The surface this antibody covers is formed mainly by a helix and a nearby loop on a type II toxin-antitoxin system MqsR family toxin from Lactobacillaceae. It mixes hydrophobic side chains with charged ones and exposed backbone. All structures and binding outcomes here come from computation, and none has been measured.

Target sequence: MEPIFSLIRLKNLVKNEQFVLVNRKAKHATPVTKELVKLIVADLSINDFVKVDKDRAFPSEYVWVYETTFGVKYYIKFKFKNDYTLVLFISFHEALY

Starting antibody Fv: VH: EVQLVESGGGLVQPGGSLKLSCAASGFTFSDYYMNWVRQAPGKGLEWVARILSESNNYDTYYADSVKDRFTISRDDSKNTAYLQMNNLKTEDTAVYYCARDERRSGSGLEYWGQGTLVTVSS VL: QTVVTQEPSLTVSPGGTVTLTCGSSTGAVESYYLANWVQQKPGQAPRGLIGSTNNRISGTPARFSGSLLGGKAALTLSGVQPEDEAEYYCLLRTVDGMVFGGGTKLTVL

Co-folded model of the target and the binder:
């Protein structure tokens, strides 16, 4: 799947609330809310695309990486689930580098 | 040096249509989101519509008060944004401003035009 | 639908300090990218003052500062000048677009 088509799919699923945040341990004081995710994803452009890799644990699945500035810089890592009907955000946090 | 110049305002009867233009200069127009904001006489500011850039697939957003009646568009080759207003109502009477959105970073409406007056009256 | 609430009017003496607030009906204003401030003087077009809560736009005097305070956005004017008499609008970004507050009329007496 080309990055532009995956980005369009991501935006549609997030707009329709079809996403899950994998919240491990909080690394900072401010966790990302669903509202913030919707706002940032709506503003994503193809120029924010970093890379796509195969998932090591699930080789038929792909992991997408974006970096964007929305006030501060964000690191975004996600995959599609349920035959591209759900977005799983593996990472969605302020970039600390 | 950034300039935004609105045009196309005027007097129109209820149910009529107008198309507003916002001519931009002094910056790379295609990199920015564009907004329309209106102000009824003696009232506060009301956000009307936003259009994103090409890299964001020109996505559009509308206030509920104008949804399905107004259409925002842009022509990056002409450095111009537009607001097509259909089925106008007396409550649409306002000065209409275009405003540049600093960028997708959420910096708000940094630069504004001087506005164009739309009067909807019998 | 999101409602953005501001004080309708405030009065401050020249040289004084005043804080304008901006609240959202949908919850606390906690992310810096949400809040923006716009100034409008009588008979003039609006101009941007502050974006992303505390980021002064070019040409905004240093006496204007923005912050998040108690779940609201705040605009603080320190050392107020007579030319600061204006209407101040808060603008919050939402998932459906943007919402202006009703504006605060600042009177400098």
């Amino acid at each position: 799947m080309e990055p532009i088509f995956s980005l369009i799919r991501l935006k549609n699923l997030v707009k329709n609330e079809q996403f899950v945040l994998v919240n491990r341990k909080a690394k900072h004081a401010t966790p990302v809310t669903k509202e913030l995710v919707k706002l940032i994803v709506a503003d994503l452009s193809i120029n924010d695309f970093v890379k796509v890799d195969k998932d090591r644990a699930f080789p038929s699945e792909y992991v997408w990486v974006y970096e964007t500035t929305f006030g501060v810089k964000y690191y975004i890592k996600f995959k599609f689930k349920n035959d591209y009907t759900l977005v799983l955000f593996i990472s969605f946090h302020e970039a600390l580098y | 040096e950034v300039q935004l110049v609105e045009s196309g305002g005027g007097l129109v009867q209820p149910g009529g249509s107008l198309k507003l233009s916002c001519a931009a200069s002094g910056f790379t127009f295609s990199d920015y989101y564009m907004n329309w904001v209106r102000q009824a006489p003696g009232k506060g500011l009301e956000w009307v519509a936003r259009i994103l850039s090409e890299s964001n697939n020109y996505d559009t957003y509308y206030a509920d008060s104008v949804k399905d009646r107004f259409t925002i568009s842009r022509d990056d080759s002409k450095n111009t944004a537009y607001l097509q207003m259909n089925n106008l109502k007396t409550e649409d009477t306002a000065v209409y401003y275009c405003a540049r959105d600093e960028r997708r970073s959420g910096s708000g409406l940094e630069y504004w035009g001087q506005g164009t007056l739309v009067t909807v009256s019998s | 639908q999101t409602v953005v609430t501001q004080e309708p009017s405030l009065t401050v003496s020249p040289g004084g300090t005043v804080t304008l607030t901006c609240g959202s009906s949908t919850g606390a204003v906690e992310s810096y990218y949400l809040a923006n401030w716009v100034q409008q003087k009588p008979g003039q077009a609006p101009r941007g003052l502050i974006g992303s809560t505390n980021n002064r736009i070019s040409g905004t005097p240093a006496r204007f500062s923005g912050s998040l305070l108690g779940g609201k956005a705040a605009l603080t004017l320190s050392g107020v000048q007579p030319e600061d008499e204006a209407e101040y609008y808060c603008l919050l970004r939402t998932v459906d677009g943007m919402v202006f507050g009703g504006g605060t009329k600042l009177t400098v007496l």

Binder residues are labelled VH or VL and numbered sequentially along each chain, not by an antibody scheme. At the start, VH Y33 rests against target D43, and VH N56 hydrogen-bonds to the backbone of target D43 and L44. VH R104 forms a salt bridge with target D48, while VH S105 makes a backbone hydrogen bond with target G71. VL Y33 lies against target L36 and F70, and VL V95 against target K38 and L39. Each step mutates the incumbent, the best design so far, and is judged against it.

## Step 1: VL E30T

VL E30, in CDR-L1, has no stable contact with the target. No effect on affinity is expected from E30T. The threonine makes no lasting contact either, so the lost charge probably matters little. The starting design remains the incumbent.

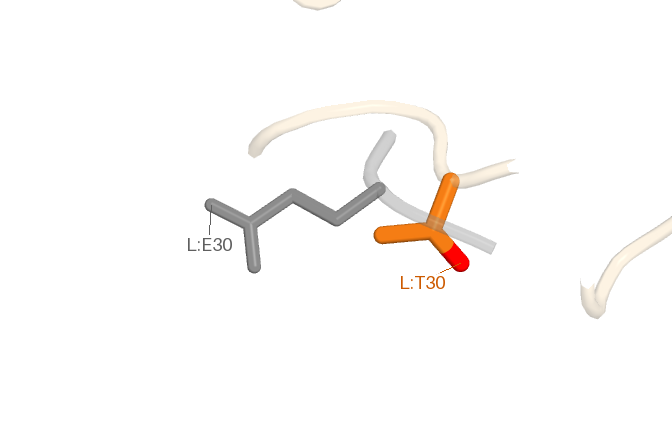
VL E30T, with the old side chain gray and the new one orange; target residues, blue in these close-ups, are too distant to appear here. Throughout, dashed lines are the polar contacts of just the one model drawn; the text counts only contacts that most of the models share.

## Step 2: VH Y33F and G106A

VH Y33, in CDR-H1, leans on target D43, while VH G106, in CDR-H3, has no regular partner. Predicted affinity shows no real departure from the incumbent, and the pair is not kept.

VH F33 still meets target D43, and VH A106 reaches target F70. CDR-H2 gains contacts with target K11, S45 and I46, but VH R104 loses its salt bridge to target D48. These changes may offset each other.

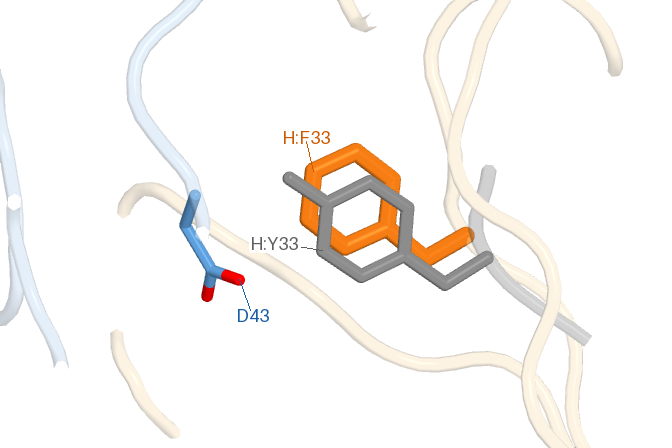
VH Y33F beside target D43.

## Step 3: VL E30T and A35I

Neither of these CDR-L1 residues holds a contact with the target. Swapped into the incumbent, the pair leaves predicted binding about the same and is set aside. The new side chains also stay off the target, though neighbouring VL L34 now meets target L39.

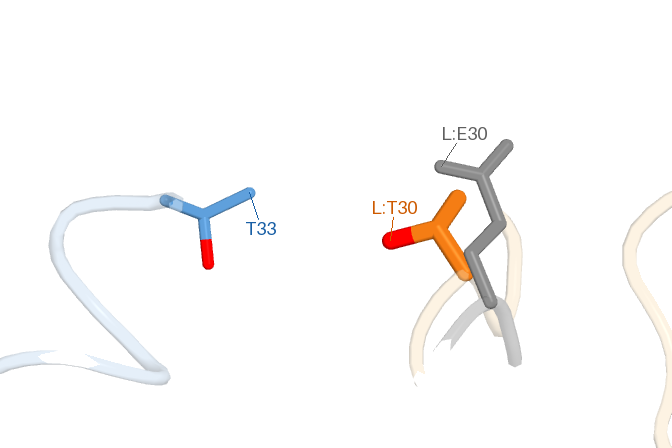
VL E30T with target T33.

## Step 4: VH N56K and VL R93W

VH N56, in CDR-H2, bonds to the backbone of target D43 and L44, and VL R93, in CDR-L3, grazes target L39 and F70. The predicted effect on affinity is detrimental, and the incumbent stays.

The variant cannot be placed reliably on the target. Lysine may be too long to reproduce asparagine's hydrogen bonds, or tryptophan too bulky for its site.

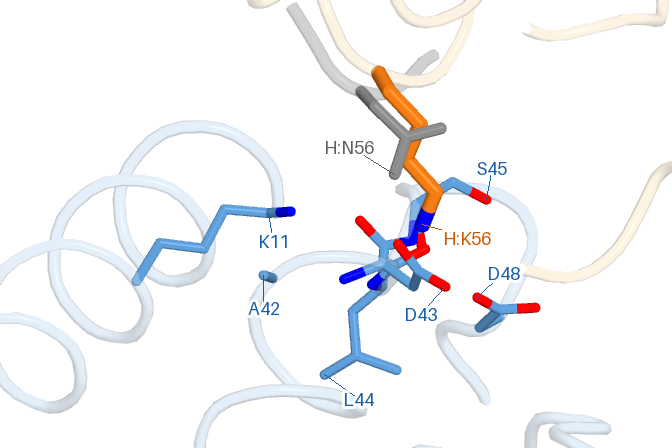
VH N56K laid onto the incumbent's pose, with target K11, A42, D43, L44, S45 and D48.

## Step 5: VH Y33F

This mutation removes only the hydroxyl from the ring lying against target D43. Modelled affinity is about level with the incumbent, which is retained.

The ring keeps its contact, suggesting that the hydroxyl is dispensable. Elsewhere, VH S55 bonds to the backbone of target I46, VH N56 meets target S45, and VL R93 pairs with target D43, without evident benefit.

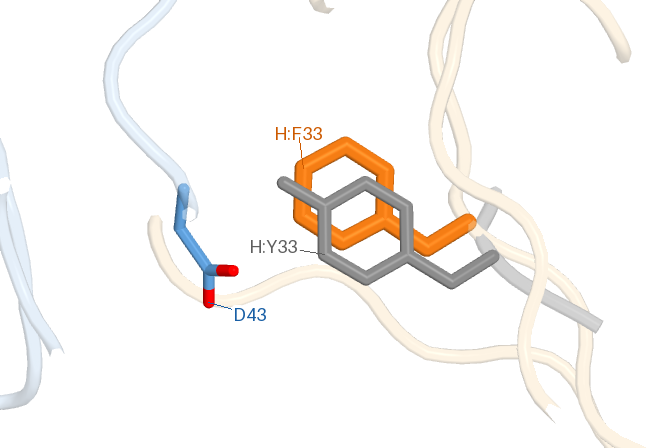
VH Y33F and target D43.

## Step 6: VH Y33R and L52K

VH Y33 contacts target D43, and VH L52, in CDR-H2, just brushes target A42 and D43. Introducing both mutations is predicted to impair binding, so they are dropped.

No dependable pose emerges. Positive charge near an aspartate looks attractive, but two neighbouring cations may repel each other, and the aromatic ring is lost as well.

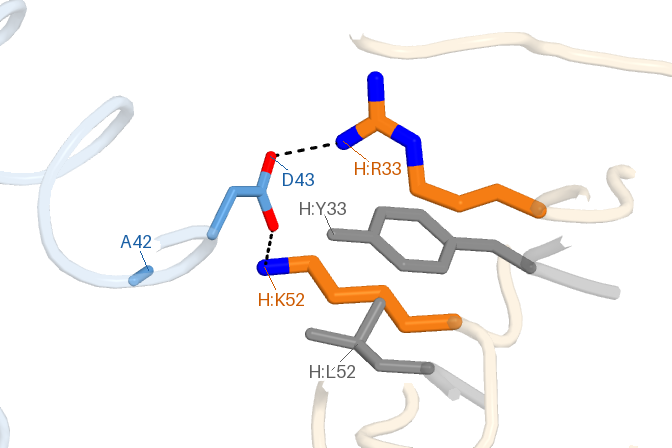
VH Y33R and L52K with target A42 and D43.

## Step 7: VH G106A

VH G106 has no consistent target contact, and alanine adds a methyl group. No effect on affinity is expected, and the incumbent stands.

The alanine finds no steady partner here. VH S55 and N56 gain contacts with target I46 and S45 respectively, while VH Y33 stops resting on target D43, apparently an even trade.

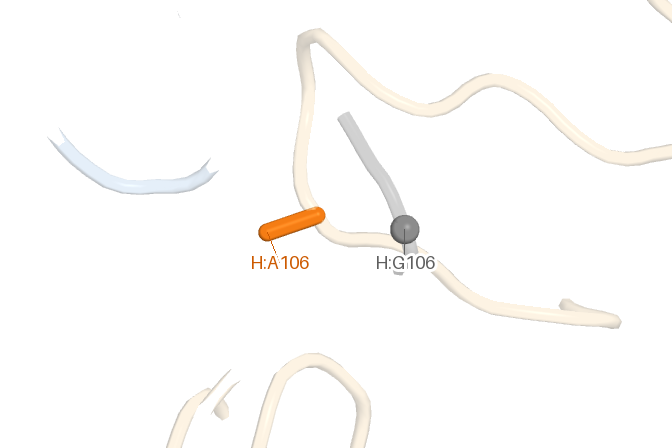
VH G106A, with the old binder laid onto the new pose and no target residue near enough to draw.

## Step 8: VH E54K and VL A35I

Neither VH E54, in CDR-H2, nor VL A35 engages the target. Predicted affinity improves over the incumbent, and both mutations are carried forward.

Neither new residue makes a stable contact. VH S55 gains a backbone hydrogen bond with target I46, VH N56 meets target S45, and VL L34 meets target F70, while VH Y33 loses its packing against target D43. The benefit seems indirect, perhaps because reversing a charge suits the acidic target D43 and D48. VL A35I brought no gain in step 3, but VH E54K is never tested alone, so the credit belongs to the pair.

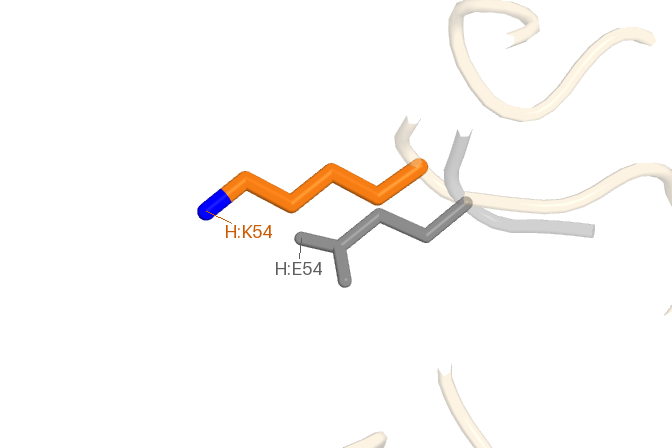
VH E54K, with no target residue close enough to show.

## Step 9: VH S55K, N56S and N57E

In the new incumbent, VH S55 bonds to the backbone of target I46. VH N56 bonds to target D43 and L44 and lies against S45, while VH N57 skims target I8. Together the mutations are predicted to impair binding severely and are discarded.

The bound arrangement is uncertain. Rewriting three consecutive residues may distort CDR-H2, and serine may be too short to replace asparagine.

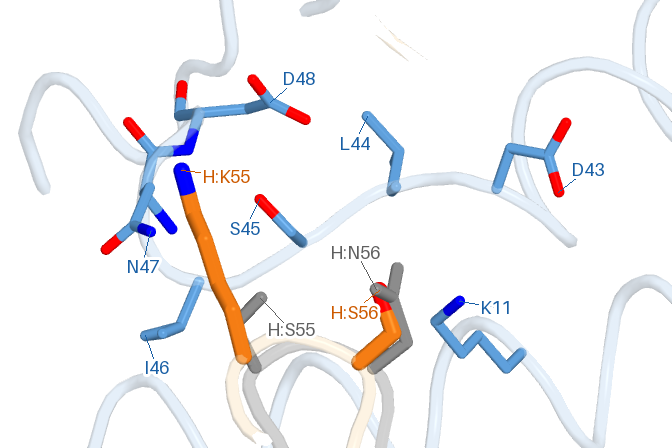
VH S55K and N56S laid onto the incumbent's pose, with target K11 and D43 through D48.

## Step 10: VH N56H and R104N

VH N56 holds the target backbone at D43 and L44, whereas VH R104 now only grazes target T69. The computed effect on affinity is strongly detrimental, and neither mutation is kept.

There is no trustworthy pose to inspect. Histidine can form hydrogen bonds, but its ring may not fit where the amide does. Losing the arginine could also contribute.

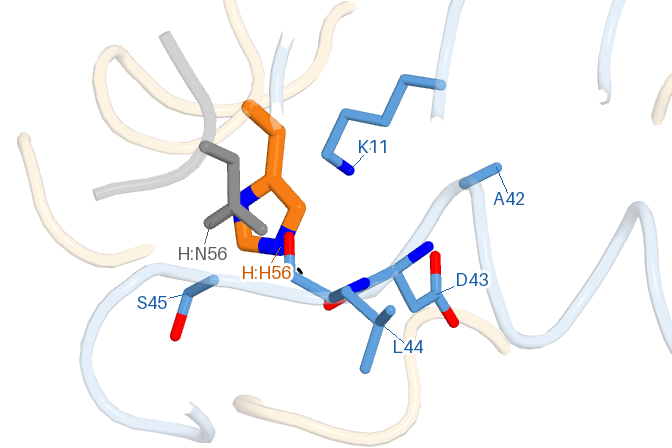
VH N56H with target K11, A42, D43, L44 and S45.

## Step 11: VH L52I and N56Q, VL L34I

VH L52 lightly touches target A42 and D43, VH N56 engages target D43 through S45, and VL L34 rests on target F70. Predicted affinity falls far below that of the incumbent, which stays.

The variant has no reliable placement. Even conservative mutations change geometry: glutamine carries its amide one carbon further out, and isoleucine branches closer to the backbone than leucine. Either could spoil a close fit.

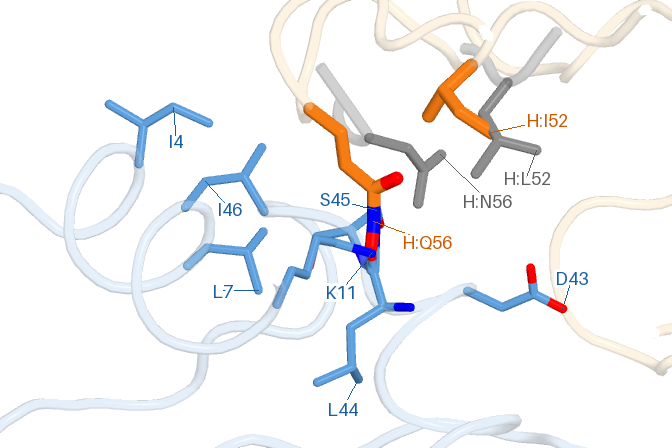
VH N56Q and L52I with target I4, L7, K11 and D43 through I46.

## Step 12: VH S55H and S105N, VL Y32M

VH S55 bonds to the backbone of target I46, VH S105 now hydrogen-bonds to target D43, and VL Y32, in CDR-L1, covers target L36. Placed in the incumbent, these mutations weaken predicted binding and are not adopted.

Three loops change at once and the pose is unresolved, so the contacts cannot identify the cause.

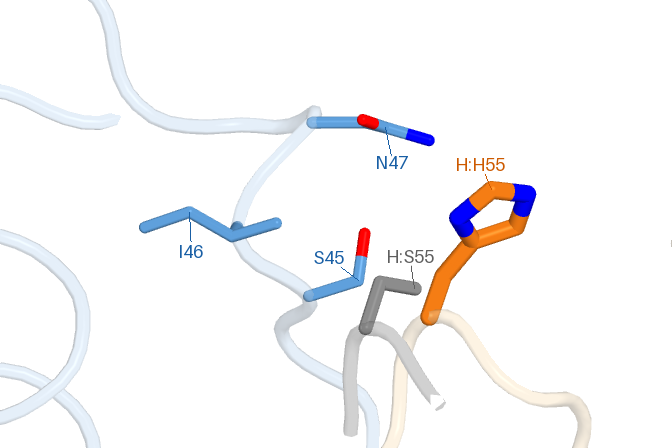
VH S55H with target S45, I46 and N47.

## Step 13: VH S55F and S105D

The same two serines, bonded to target I46 and D43 respectively, become aromatic and acidic. Essentially no effect on affinity is expected, and the incumbent holds.

VH F55 keeps the backbone bond, which needs no serine hydroxyl, and lies against target I46 and N47. VH D105 loses the bond to target D43, plausibly through repulsion, and only skims target T69, F70 and G71. Salt bridges from VH R50 and VL R93 to target D43 may compensate.

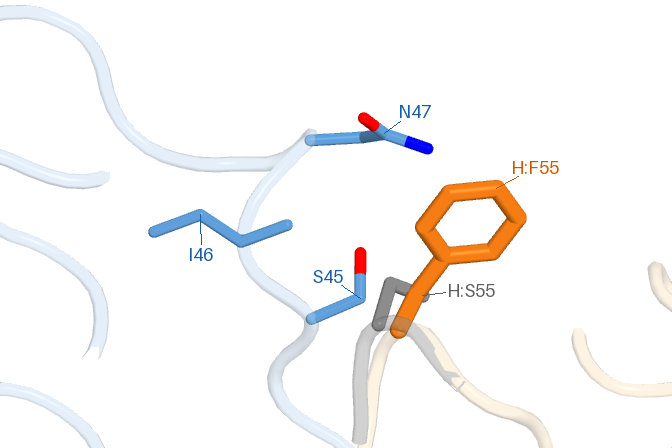
VH S55F with target S45, I46 and N47.

## Step 14: VH N56L and R104Y

VH N56 bonds to the backbone of target D43 and L44, and VH R104 makes marginal contact with target T69. Modelled affinity declines from the incumbent, so the pair is dropped.

The pose is again uncertain. Leucine is close to asparagine in size but has no side-chain hydrogen bonding, a plausible cost, although the tyrosine's part cannot be separated.

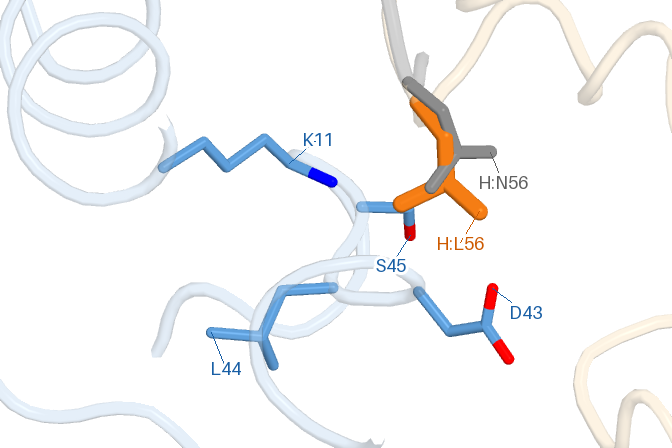
VH N56L laid onto the incumbent's pose, with target K11, D43, L44 and S45.

## Step 15: VH Y33F, L52K and G106A

In the incumbent, VH Y33 hydrogen-bonds to the backbone of target D43, VH L52 brushes target A42 and D43, and VH G106 has no stable partner. The combination greatly boosts predicted binding and becomes the incumbent.

The pose shifts. VH K52 forms a salt bridge with target D43 and bonds to the backbone of target A42. VH F33 rests against target D43, and VH A106 against target F70. VH R103 gains its own salt bridge to target D43 and contact with F70. VH N56 settles against target D43 but releases L44 and S45, and VH S55 loses its bond to target I46.

VH Y33F and G106A were neutral earlier, separately and together, which points to the lysine in this setting. Yet VH L52K fared worse alongside Y33R in step 6. It probably needs suitable neighbours, such as a ring at VH 33, and the step 8 mutations may also matter.

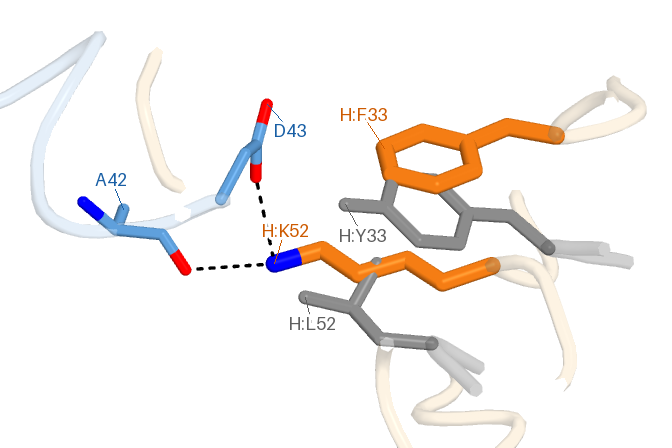
VH L52K and Y33F with target A42 and D43.

## Step 16: VL M98F

VL M98, in CDR-L3, has no persistent target contact. The predicted effect on affinity is beneficial, and the mutation joins the incumbent.

The phenylalanine also stays off the target, but VL V95 gains contact with target L39. The ring may support the loop from behind, though the contacts alone do not establish this.

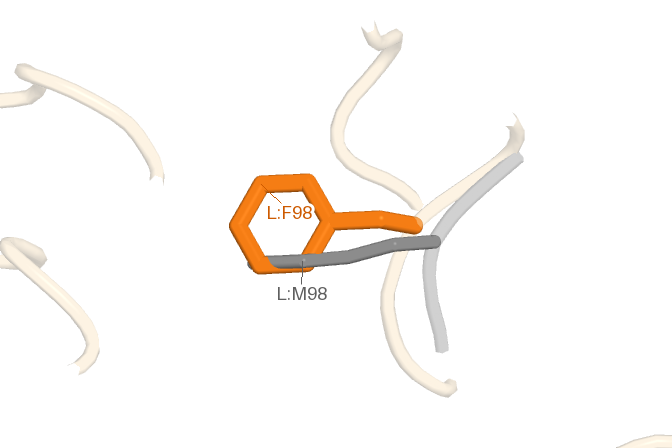
VL M98F, with no target residue within drawing range.

## Step 17: VL S31V and Y33F

In CDR-L1, VL S31 grazes target L36, and VL Y33 is now in faint contact with target F70, V72 and Y74. Predicted affinity hardly departs from the incumbent, which is kept.

VL F33 lies against target L36 and F70, and VL L34 also reaches F70, while VL V31 has no steady partner. Extra hydrophobic contact here apparently adds little.

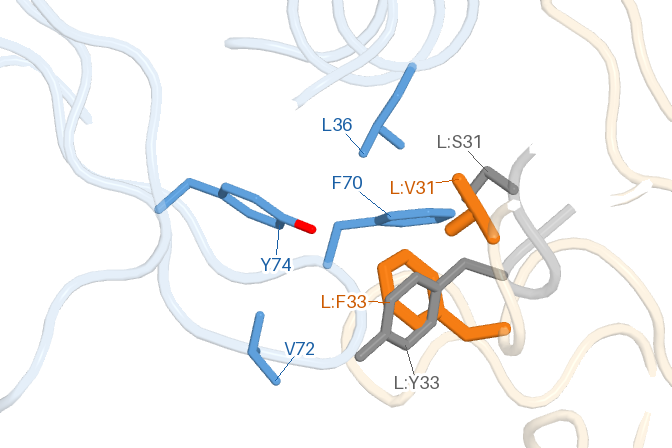
VL Y33F and S31V with target L36, F70, V72 and Y74.

## Step 18: VH R103G and VL V95L

VH R103, in CDR-H3, lies against target D43 and F70, pairs with the charge of D43 and bonds to the backbone of T69. VL V95 contacts target K38, L39 and A42. Swapped into the incumbent, the mutations impair predicted binding and are rejected.

VH G103 merely skirts target T69, F70 and G71, while VL L95 keeps target K38 and L39 but loses A42. Removing the arginine's link between helix and loop is the likelier cause, though it is not isolated.

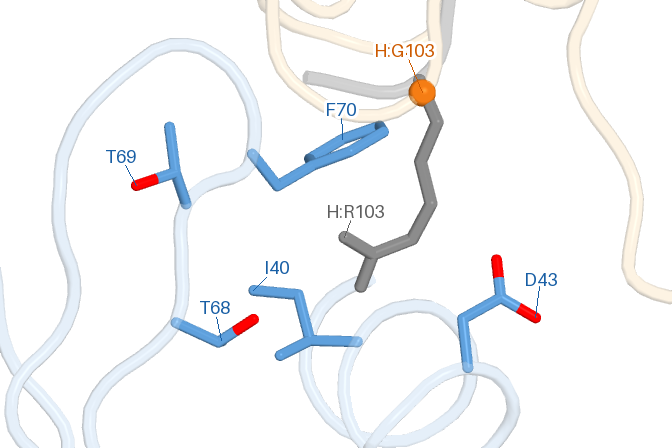
VH R103G with target I40, D43, T68, T69 and F70.

## The final design

The overall best is the incumbent from step 16, predicted to bind far better than the start. It carries VH Y33F, L52K, E54K and G106A, with VL A35I and M98F.

Final sequence: VH: EVQLVESGGGLVQPGGSLKLSCAASGFTFSDYFMNWVRQAPGKGLEWVARIKSKSNNYDTYYADSVKDRFTISRDDSKNTAYLQMNNLKTEDTAVYYCARDERRSASGLEYWGQGTLVTVSS VL: QTVVTQEPSLTVSPGGTVTLTCGSSTGAVESYYLINWVQQKPGQAPRGLIGSTNNRISGTPARFSGSLLGGKAALTLSGVQPEDEAEYYCLLRTVDGFVFGGGTKLTVL

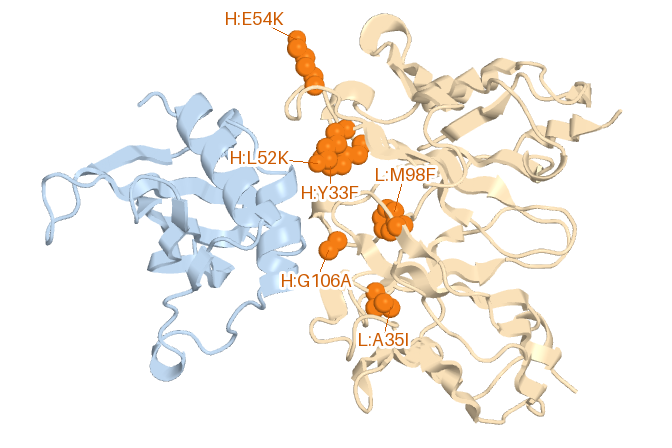
The final complex, with the target pale blue, the binder pale orange and the side chains that differ from the start as orange spheres.

## What this target wants

The predictions favor positive side chains at VH 52 and 103 around target D43, with phenylalanine beside them at VH 33. They also favor hydrogen bonds to the target backbone: VH K52 to A42, VH N56 to D43, VH R103 to T69, and the main chain of VH R104 to G71.

Around target L39 and F70, they favor nonpolar contact, supplied by VH A106, VL L34, VL V95 and the long side chains of VH R103 and VL R93. Away from direct contact, they prefer VL F98 and the pairing of VH K54 with VL I35.

The predictions argue against making VH 33 and 52 both positive, and against removing VH R103 while enlarging VL V95. The most consistent warning concerns VH N56. Every variant replacing it has weaker predicted binding, and although each carries other mutations too, asparagine is the side chain to keep there.